Client: The target is an HTH cro/C1-type domain-containing protein from an unclassified Tsarbombavirus, possibly just one domain of it: MTNKKTTKSTATPKRMKKYRMDKGFTIYTLAERLGVDESSVCNWENGQKYPRRGNLMALEDTLGVSYRELFEDLTPEEMREIDNRRYKREQA

The starting binder is this nanobody: QVQLVESGGGLVQAGGSLRLSCAASGFTISDAYAAWYRQAPGKEREWVAAISSRRDSTKYADSVKGRFTISRDNAKNTVYLQMNSLKPEDTAVYYCYVDDLDDYWGQGTQVTVSA

A model of the two together, with the target as the first chain:
Amino acid sequence: MTNKKTTKSTATPKRMKKYRMDKGFTIYTLAERLGVDESSVCNWENGQKYPRRGNLMALEDTLGVSYRELFEDLTPEEMREIDNRRYKREQA
Amino acid sequence: QVQLVESGGGLVQAGGSLRLSCAASGFTISDAYAAWYRQAPGKEREWVAAISSRRDSTKYADSVKGRFTISRDNAKNTVYLQMNSLKPEDTAVYYCYVDDLDDYWGQGTQVTVSA
């Protein structure tokens, strides 16, 4: 489904990114688990593309989260949480 | 601390070339997926090129295929984007993206291609 209301052309990162990171997957390890290339995973989670049905089901199974949650936009709070996680790790 | 610093942007005439650099510190890029994205004013950020975390396999957006080349120099911990045959449509802020356990974005470097 295309987002007809976002004529501004700004893609928003998807909550899939959060769930991937929460499970400890890198782009590489998730891509290997799913049998896809790294650019596919990257583009799904950064809102550039949507996975086809087979990959979507595998993604749901792997991350333990339904597609409805995976492909919601990250909220500003969630984006700040991801940024804070990186900041805290850099401080350690 | 982890840092990505882009450089090499600037103003160039159509048909010209630029080489963007993305230098990483605080982590090793040889184990990471790296990509370049770009964003023109009023447009969505778009993926441009990527180099895989292992075999240095590369992929490109159709709009830049044959003109742009992504590469990695592990000794310098740096990812490059060689941009040839530049067009005004390539005008954008170019962002380096690196993903390992966490993702990292650079601050961006402006590329402006004049007719």

How does it sit on the target?

Consultant: None of these binders has been made or tested, so structures and outcomes alike are predictions. Numbering runs sequentially along each chain, not by an antibody scheme.

In CDR1, binder Y33 lies against target I27, E38, S39 and C42. In CDR2, binder S53 hydrogen-bonds to target E38, R54 rests on target Y28, and K59 pairs with target D37. In CDR3, binder Y97 touches target C42, while D99, D102 and D103 form salt bridges across the target's basic K17, R20, R86 and R89. Framework residues V2, Y37 and W47 add packing.

Client: Give a verdict on Y33E, A50N and R54Y together: tighter, looser, or the same predicted binding?

Consultant: Looser, with no reliable pose. In the template, meaning the best design so far, binder Y33 covers the target patch around I27 and C42, A50 grazes target S39, and R54 leans on target Y28. Glutamate at 33 might be repelled by target E38, but the mutations cannot be judged separately.

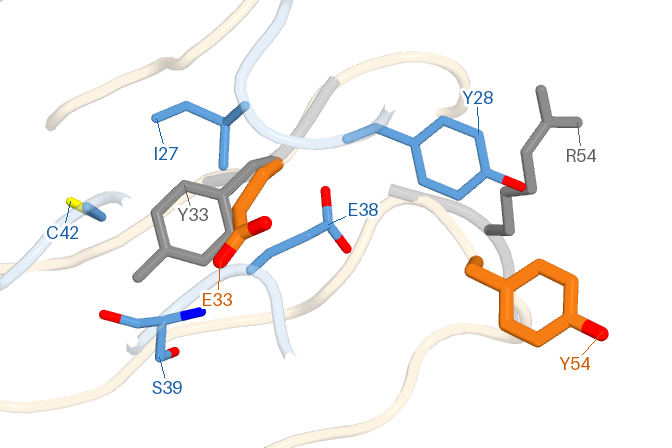
Binder Y33E and R54Y laid onto the template's pose, old side chains gray and new ones orange, with target I27, Y28, E38, S39 and C42 blue. The close-ups each come from a single predicted structure, whose polar contacts are dashed; some don't hold up in repeat predictions, and the text doesn't count them.

Client: Is the D103N design predicted to be a poorer binder than the template?

Consultant: Yes, poorer. Binder D103 makes salt bridges with target K17 and R86. Asparagine has nearly the same shape without the charge, which suggests that charge matters here, though its own placement is uncertain.

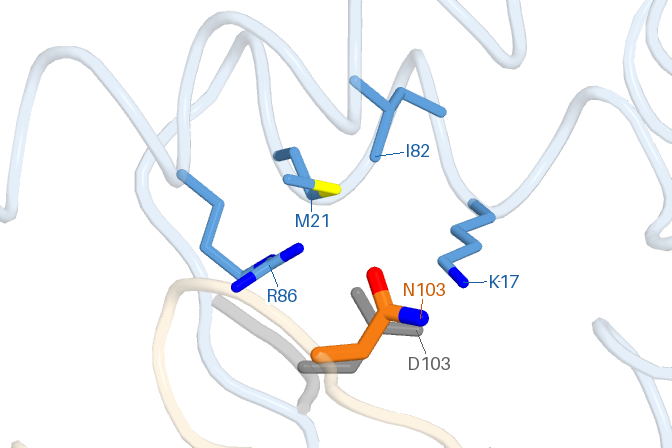
Binder D103N beside target K17, M21, I82 and R86.

Client: Tell me whether Y97S should leave binding better or worse.

Consultant: Worse, by prediction. Binder Y97 sits against target C42, and serine is probably too short to fill that space. The design has no dependable pose to confirm this.

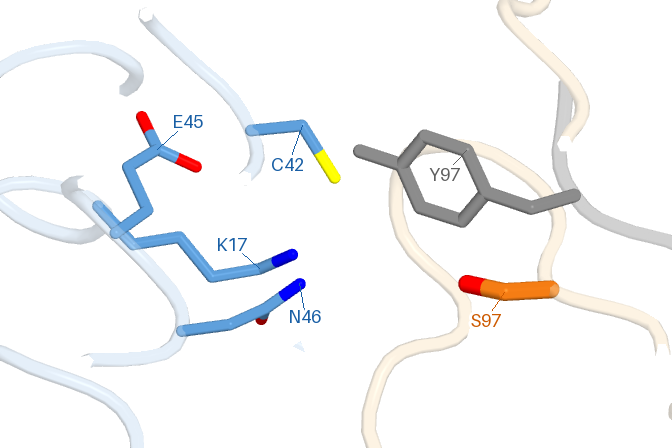
Binder Y97S with target K17, C42, E45 and N46.

Client: What is the verdict on Y33P, S53I and D102E?

Consultant: Looser predicted binding, and the new contacts are unclear. Proline removes the binder's ring at 33, isoleucine lacks the hydroxyl that S53 offers target E38, and glutamate lengthens the acid facing target R89. Any of these could contribute.

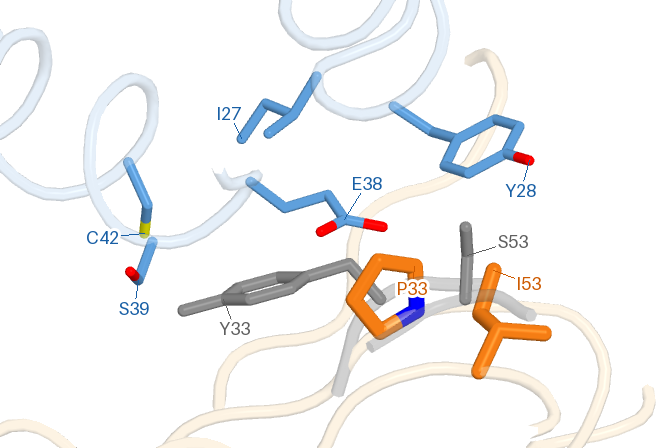
Binder Y33P and S53I near target I27, Y28, E38, S39 and C42.

Client: Does Y33W alone make a poorer binder?

Consultant: Yes, it is predicted to, and no clear pose emerges. Tryptophan is still aromatic, but it is bulkier and lacks the hydroxyl with which binder Y33 bonds to target S39. An aromatic ring alone seems insufficient.

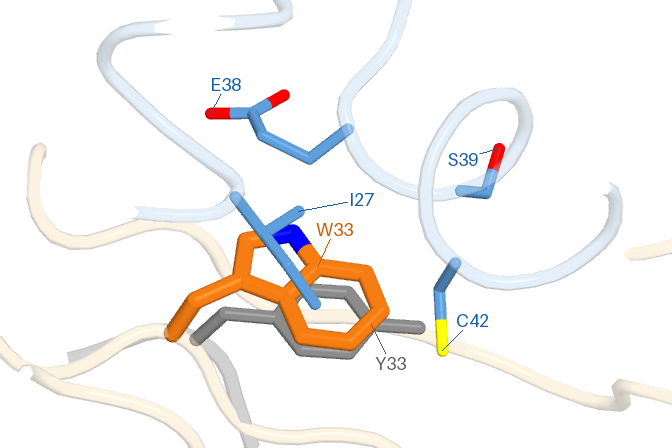
Binder Y33W among target I27, E38, S39 and C42.

Client: Do S52R, L101P and D103E leave binding better or worse?

Consultant: Worse in the prediction. In the template, binder S52 skims target E38, L101 lies on target G24 and T26, and D103 pairs with target K17 and R86. Proline could distort CDR3, or the longer side chains could fit badly, but without a trustworthy pose the cause stays open.

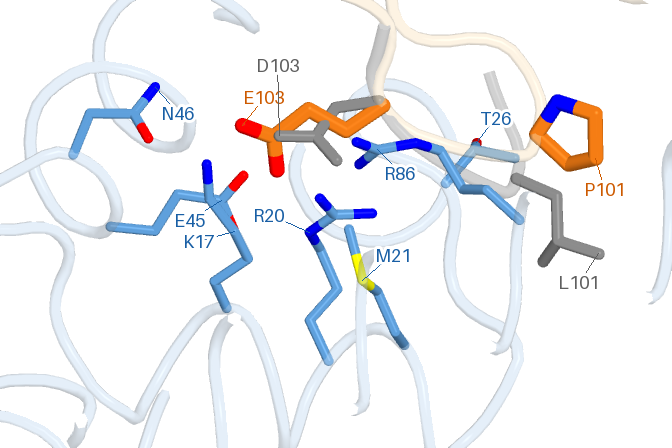
Binder D103E and L101P laid onto the template's pose, near target K17, R20, T26 and R86.

Client: Tighter, looser or the same with S53D, R54Y and Y97V?

Consultant: Looser, as computed, with the binder's position unresolved. Aspartate puts a negative charge where binder S53 bonds to acidic target E38, so repulsion is plausible. The other mutations replace the side chains resting on target Y28 and C42 and may share the blame.

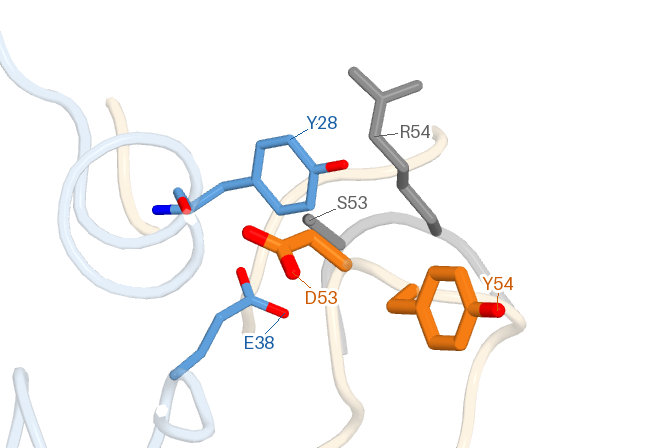
Binder S53D and R54Y laid onto the template's pose, beside target Y28 and E38.

Client: Is the D102L design a poorer binder than the template?

Consultant: No, it is predicted to be a far better one. Binder D102 touches target R86 and forms a salt bridge with R89. Leucine gives up that bridge but nestles against target M21, R85, R86 and R89, presumably because methionine and the arginine stems offer nonpolar surface. Meanwhile, binder D100 picks up a salt bridge to target R89 and a backbone-to-backbone hydrogen bond with target I27, and binder Q1 reaches target E90. This design becomes the template.

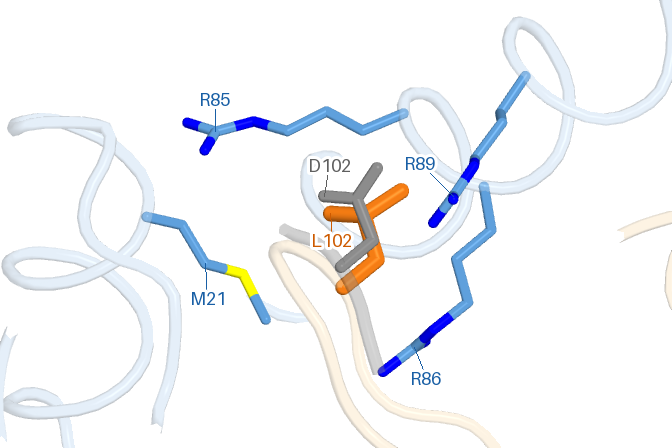
Binder D102L with target M21, R85, R86 and R89.

Client: Tell me whether R55G, D99G and L102D leave binding better or worse than that.

Consultant: Far better, by prediction, so this is the new template. Binder D99 pairs with target R20 but also sits near acidic target E45. Glycine sheds both interactions and only brushes target I27. Binder position 102 trades leucine's packing for its earlier bridge to target R89, and position 55 has no lasting contact either way.

Binder Y97, D100 and W105 gain packing on target I27, T26 and N46, respectively. Binder Q1 leaves target E90, and the hydrogen bonds from binder Y33 to target S39 and binder Y97 to target N46 disappear. Glycine at 99 may relieve repulsion and let CDR3 settle, but no mutation is isolated here.

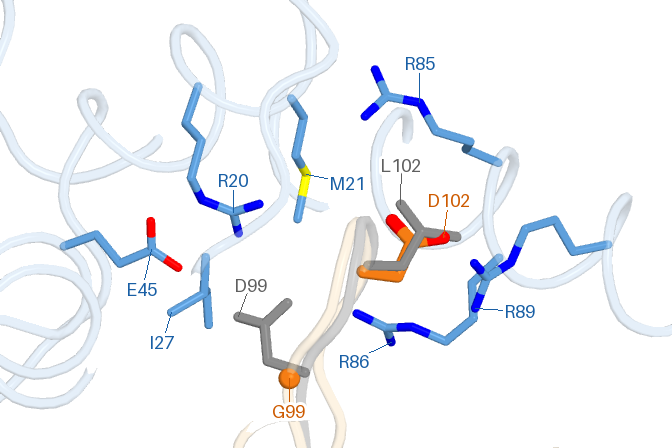
Binder L102D and D99G with target R20, I27, E45, R86 and R89.

Client: Your verdict on Y33S, Y97S and D100E?

Consultant: Far looser predicted binding, with no convincing pose. Binder Y33 and Y97 both cover target I27 and C42 in the template, and serines would probably leave that nonpolar patch bare. The mutation at binder D100, which rests on target T26, cannot be weighed from this design alone.

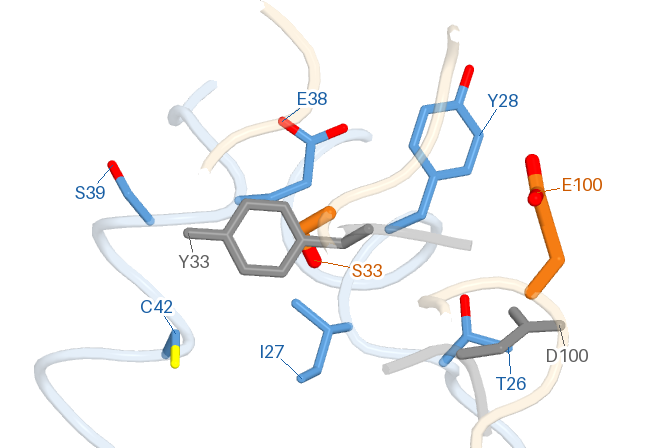
Binder Y33S and D100E near target T26, I27, E38, S39 and C42.

Client: Is G99V a poorer binder than the template?

Consultant: Yes, poorer as modelled. Valine packs against target I27 where glycine hardly reaches it. Binder Y97 also regains its bond to target N46, and L101 meets target M21. However, binder Y37, W47 and K59 lose their packing on target C42, S39 and D37, respectively. A side chain at 99 may tilt the binder away from those partners.

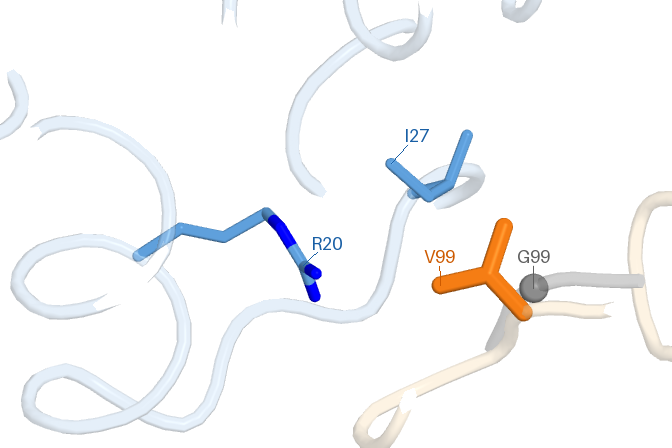
Binder G99V beside target R20 and I27.

Client: Better or worse with D103Y?

Consultant: Far worse, the prediction says. Tyrosine keeps the packing on target K17 and the backbone hydrogen bond to target R86, but loses the salt bridge to K17. Binder Y37 and W105 also come off target C42 and N46, although L101 gains target M21. Together with D103N, this points to a need for negative charge, even with target E45 nearby.

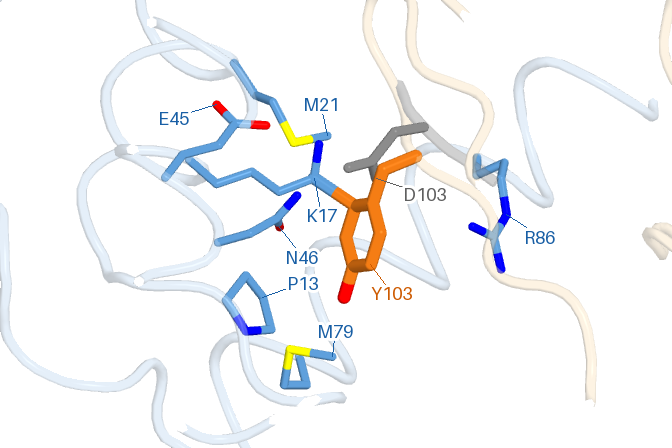
Binder D103Y with target K17, M21, E45, N46 and R86.

Client: Give a verdict on D102E: tighter, looser or the same?

Consultant: About the same predicted binding, so the template keeps D102. Glutamate preserves the salt bridge to target R89 and adds contact with target R86, apparently to little benefit.

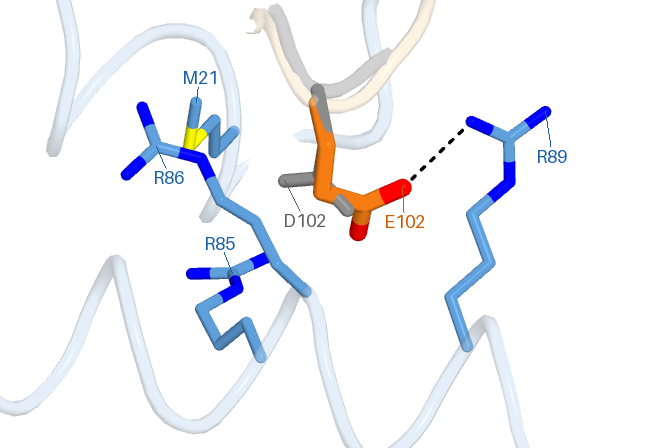
Binder D102E beside target M21, R85, R86 and R89.

Client: Is D100E on its own a poorer binder?

Consultant: No, it is predicted to be about equivalent, and the template stands. Either acid lies on target T26 and makes backbone hydrogen bonds with target R20 and I27. That reliance on backbone probably explains why the extra length matters little.

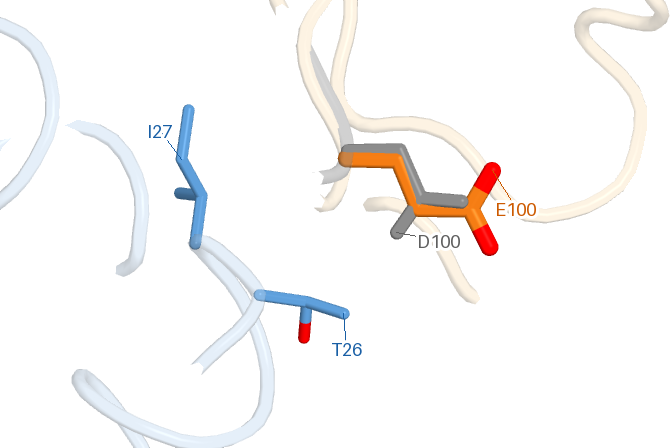
Binder D100E with target T26 and I27.

Client: Tell me whether S52K leaves binding better or worse.

Consultant: Neither; predicted binding looks about equal, and the mutation is not kept. Serine only grazes target E38, whereas lysine forms a salt bridge with target D37. Binder W47 loses contact with target N43, which may offset the gain.

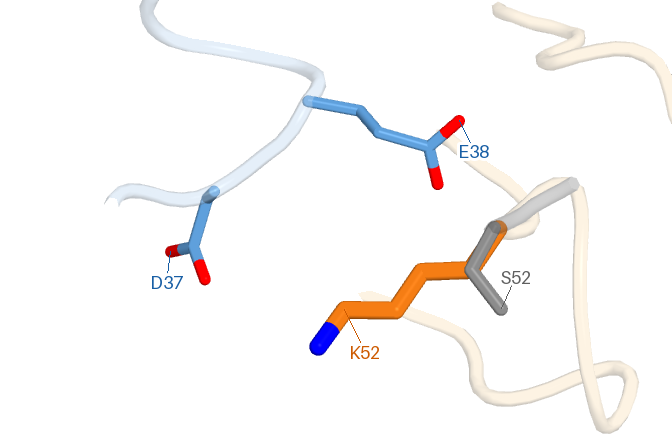
Binder S52K near target D37 and E38.

Client: And the verdict on Y33L, G99D and L101G?

Consultant: Far looser, as computed. Leucine at 33 keeps target I27, E38 and C42 but misses S39. Aspartate at 99 restores both the bridge to target R20 and the closeness to acidic E45. Glycine at 101 retains the backbone bond to target R20 but loses G24. Binder Y37 and W47 gain hydrogen bonds to target N46 and Q48, while binder W47, R54 and Y97 lose packing on target S39, Y28 and I27. The interface seems to shift, and no single mutation can be blamed.

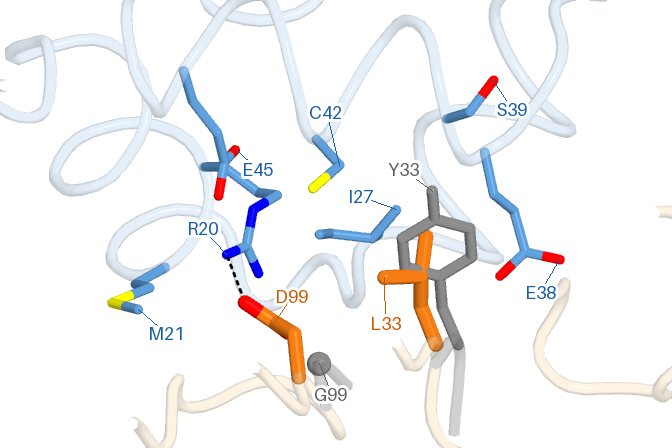
Binder Y33L and G99D with target R20, I27, E38, S39, C42 and E45.

Client: Which design is best overall?

Consultant: The one produced by R55G, D99G and L102D: QVQLVESGGGLVQAGGSLRLSCAASGFTISDAYAAWYRQAPGKEREWVAAISSRGDSTKYADSVKGRFTISRDNAKNTVYLQMNSLKPEDTAVYYCYVGDLDDYWGQGTQVTVSA

Because position 102 returns to aspartate, it differs from the start only by R55G and D99G. It is predicted to bind far better than the start, with a confidently modelled interface.

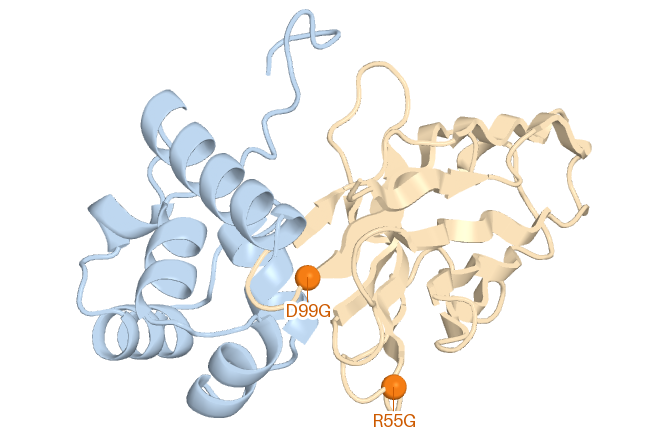
The final complex, target pale blue and binder pale orange, with orange spheres marking R55G and D99G.

Client: So what does this target want from a binder?

Consultant: The predictions favor tyrosines at binder positions 33 and 97 over target I27 and C42, and aspartate at 103 against target K17. They favor glycine at 99, with binder 100 and 101 making backbone bonds around target R20 and I27. Either acid serves at 100 or 102. Leucine at 102 helps the starting design, but is untried alongside glycine at 99.

The best design also keeps binder S53 on target E38, K59 on target D37, and framework Y37, W47 and W105 along the target stretch from S39 to Q48. The predictions argue against tryptophan at 33, serine at 97, valine at 99 and an uncharged residue at 103. Acids facing target E38 or placed at 99 also look unfavorable, though that evidence comes only from combined mutations.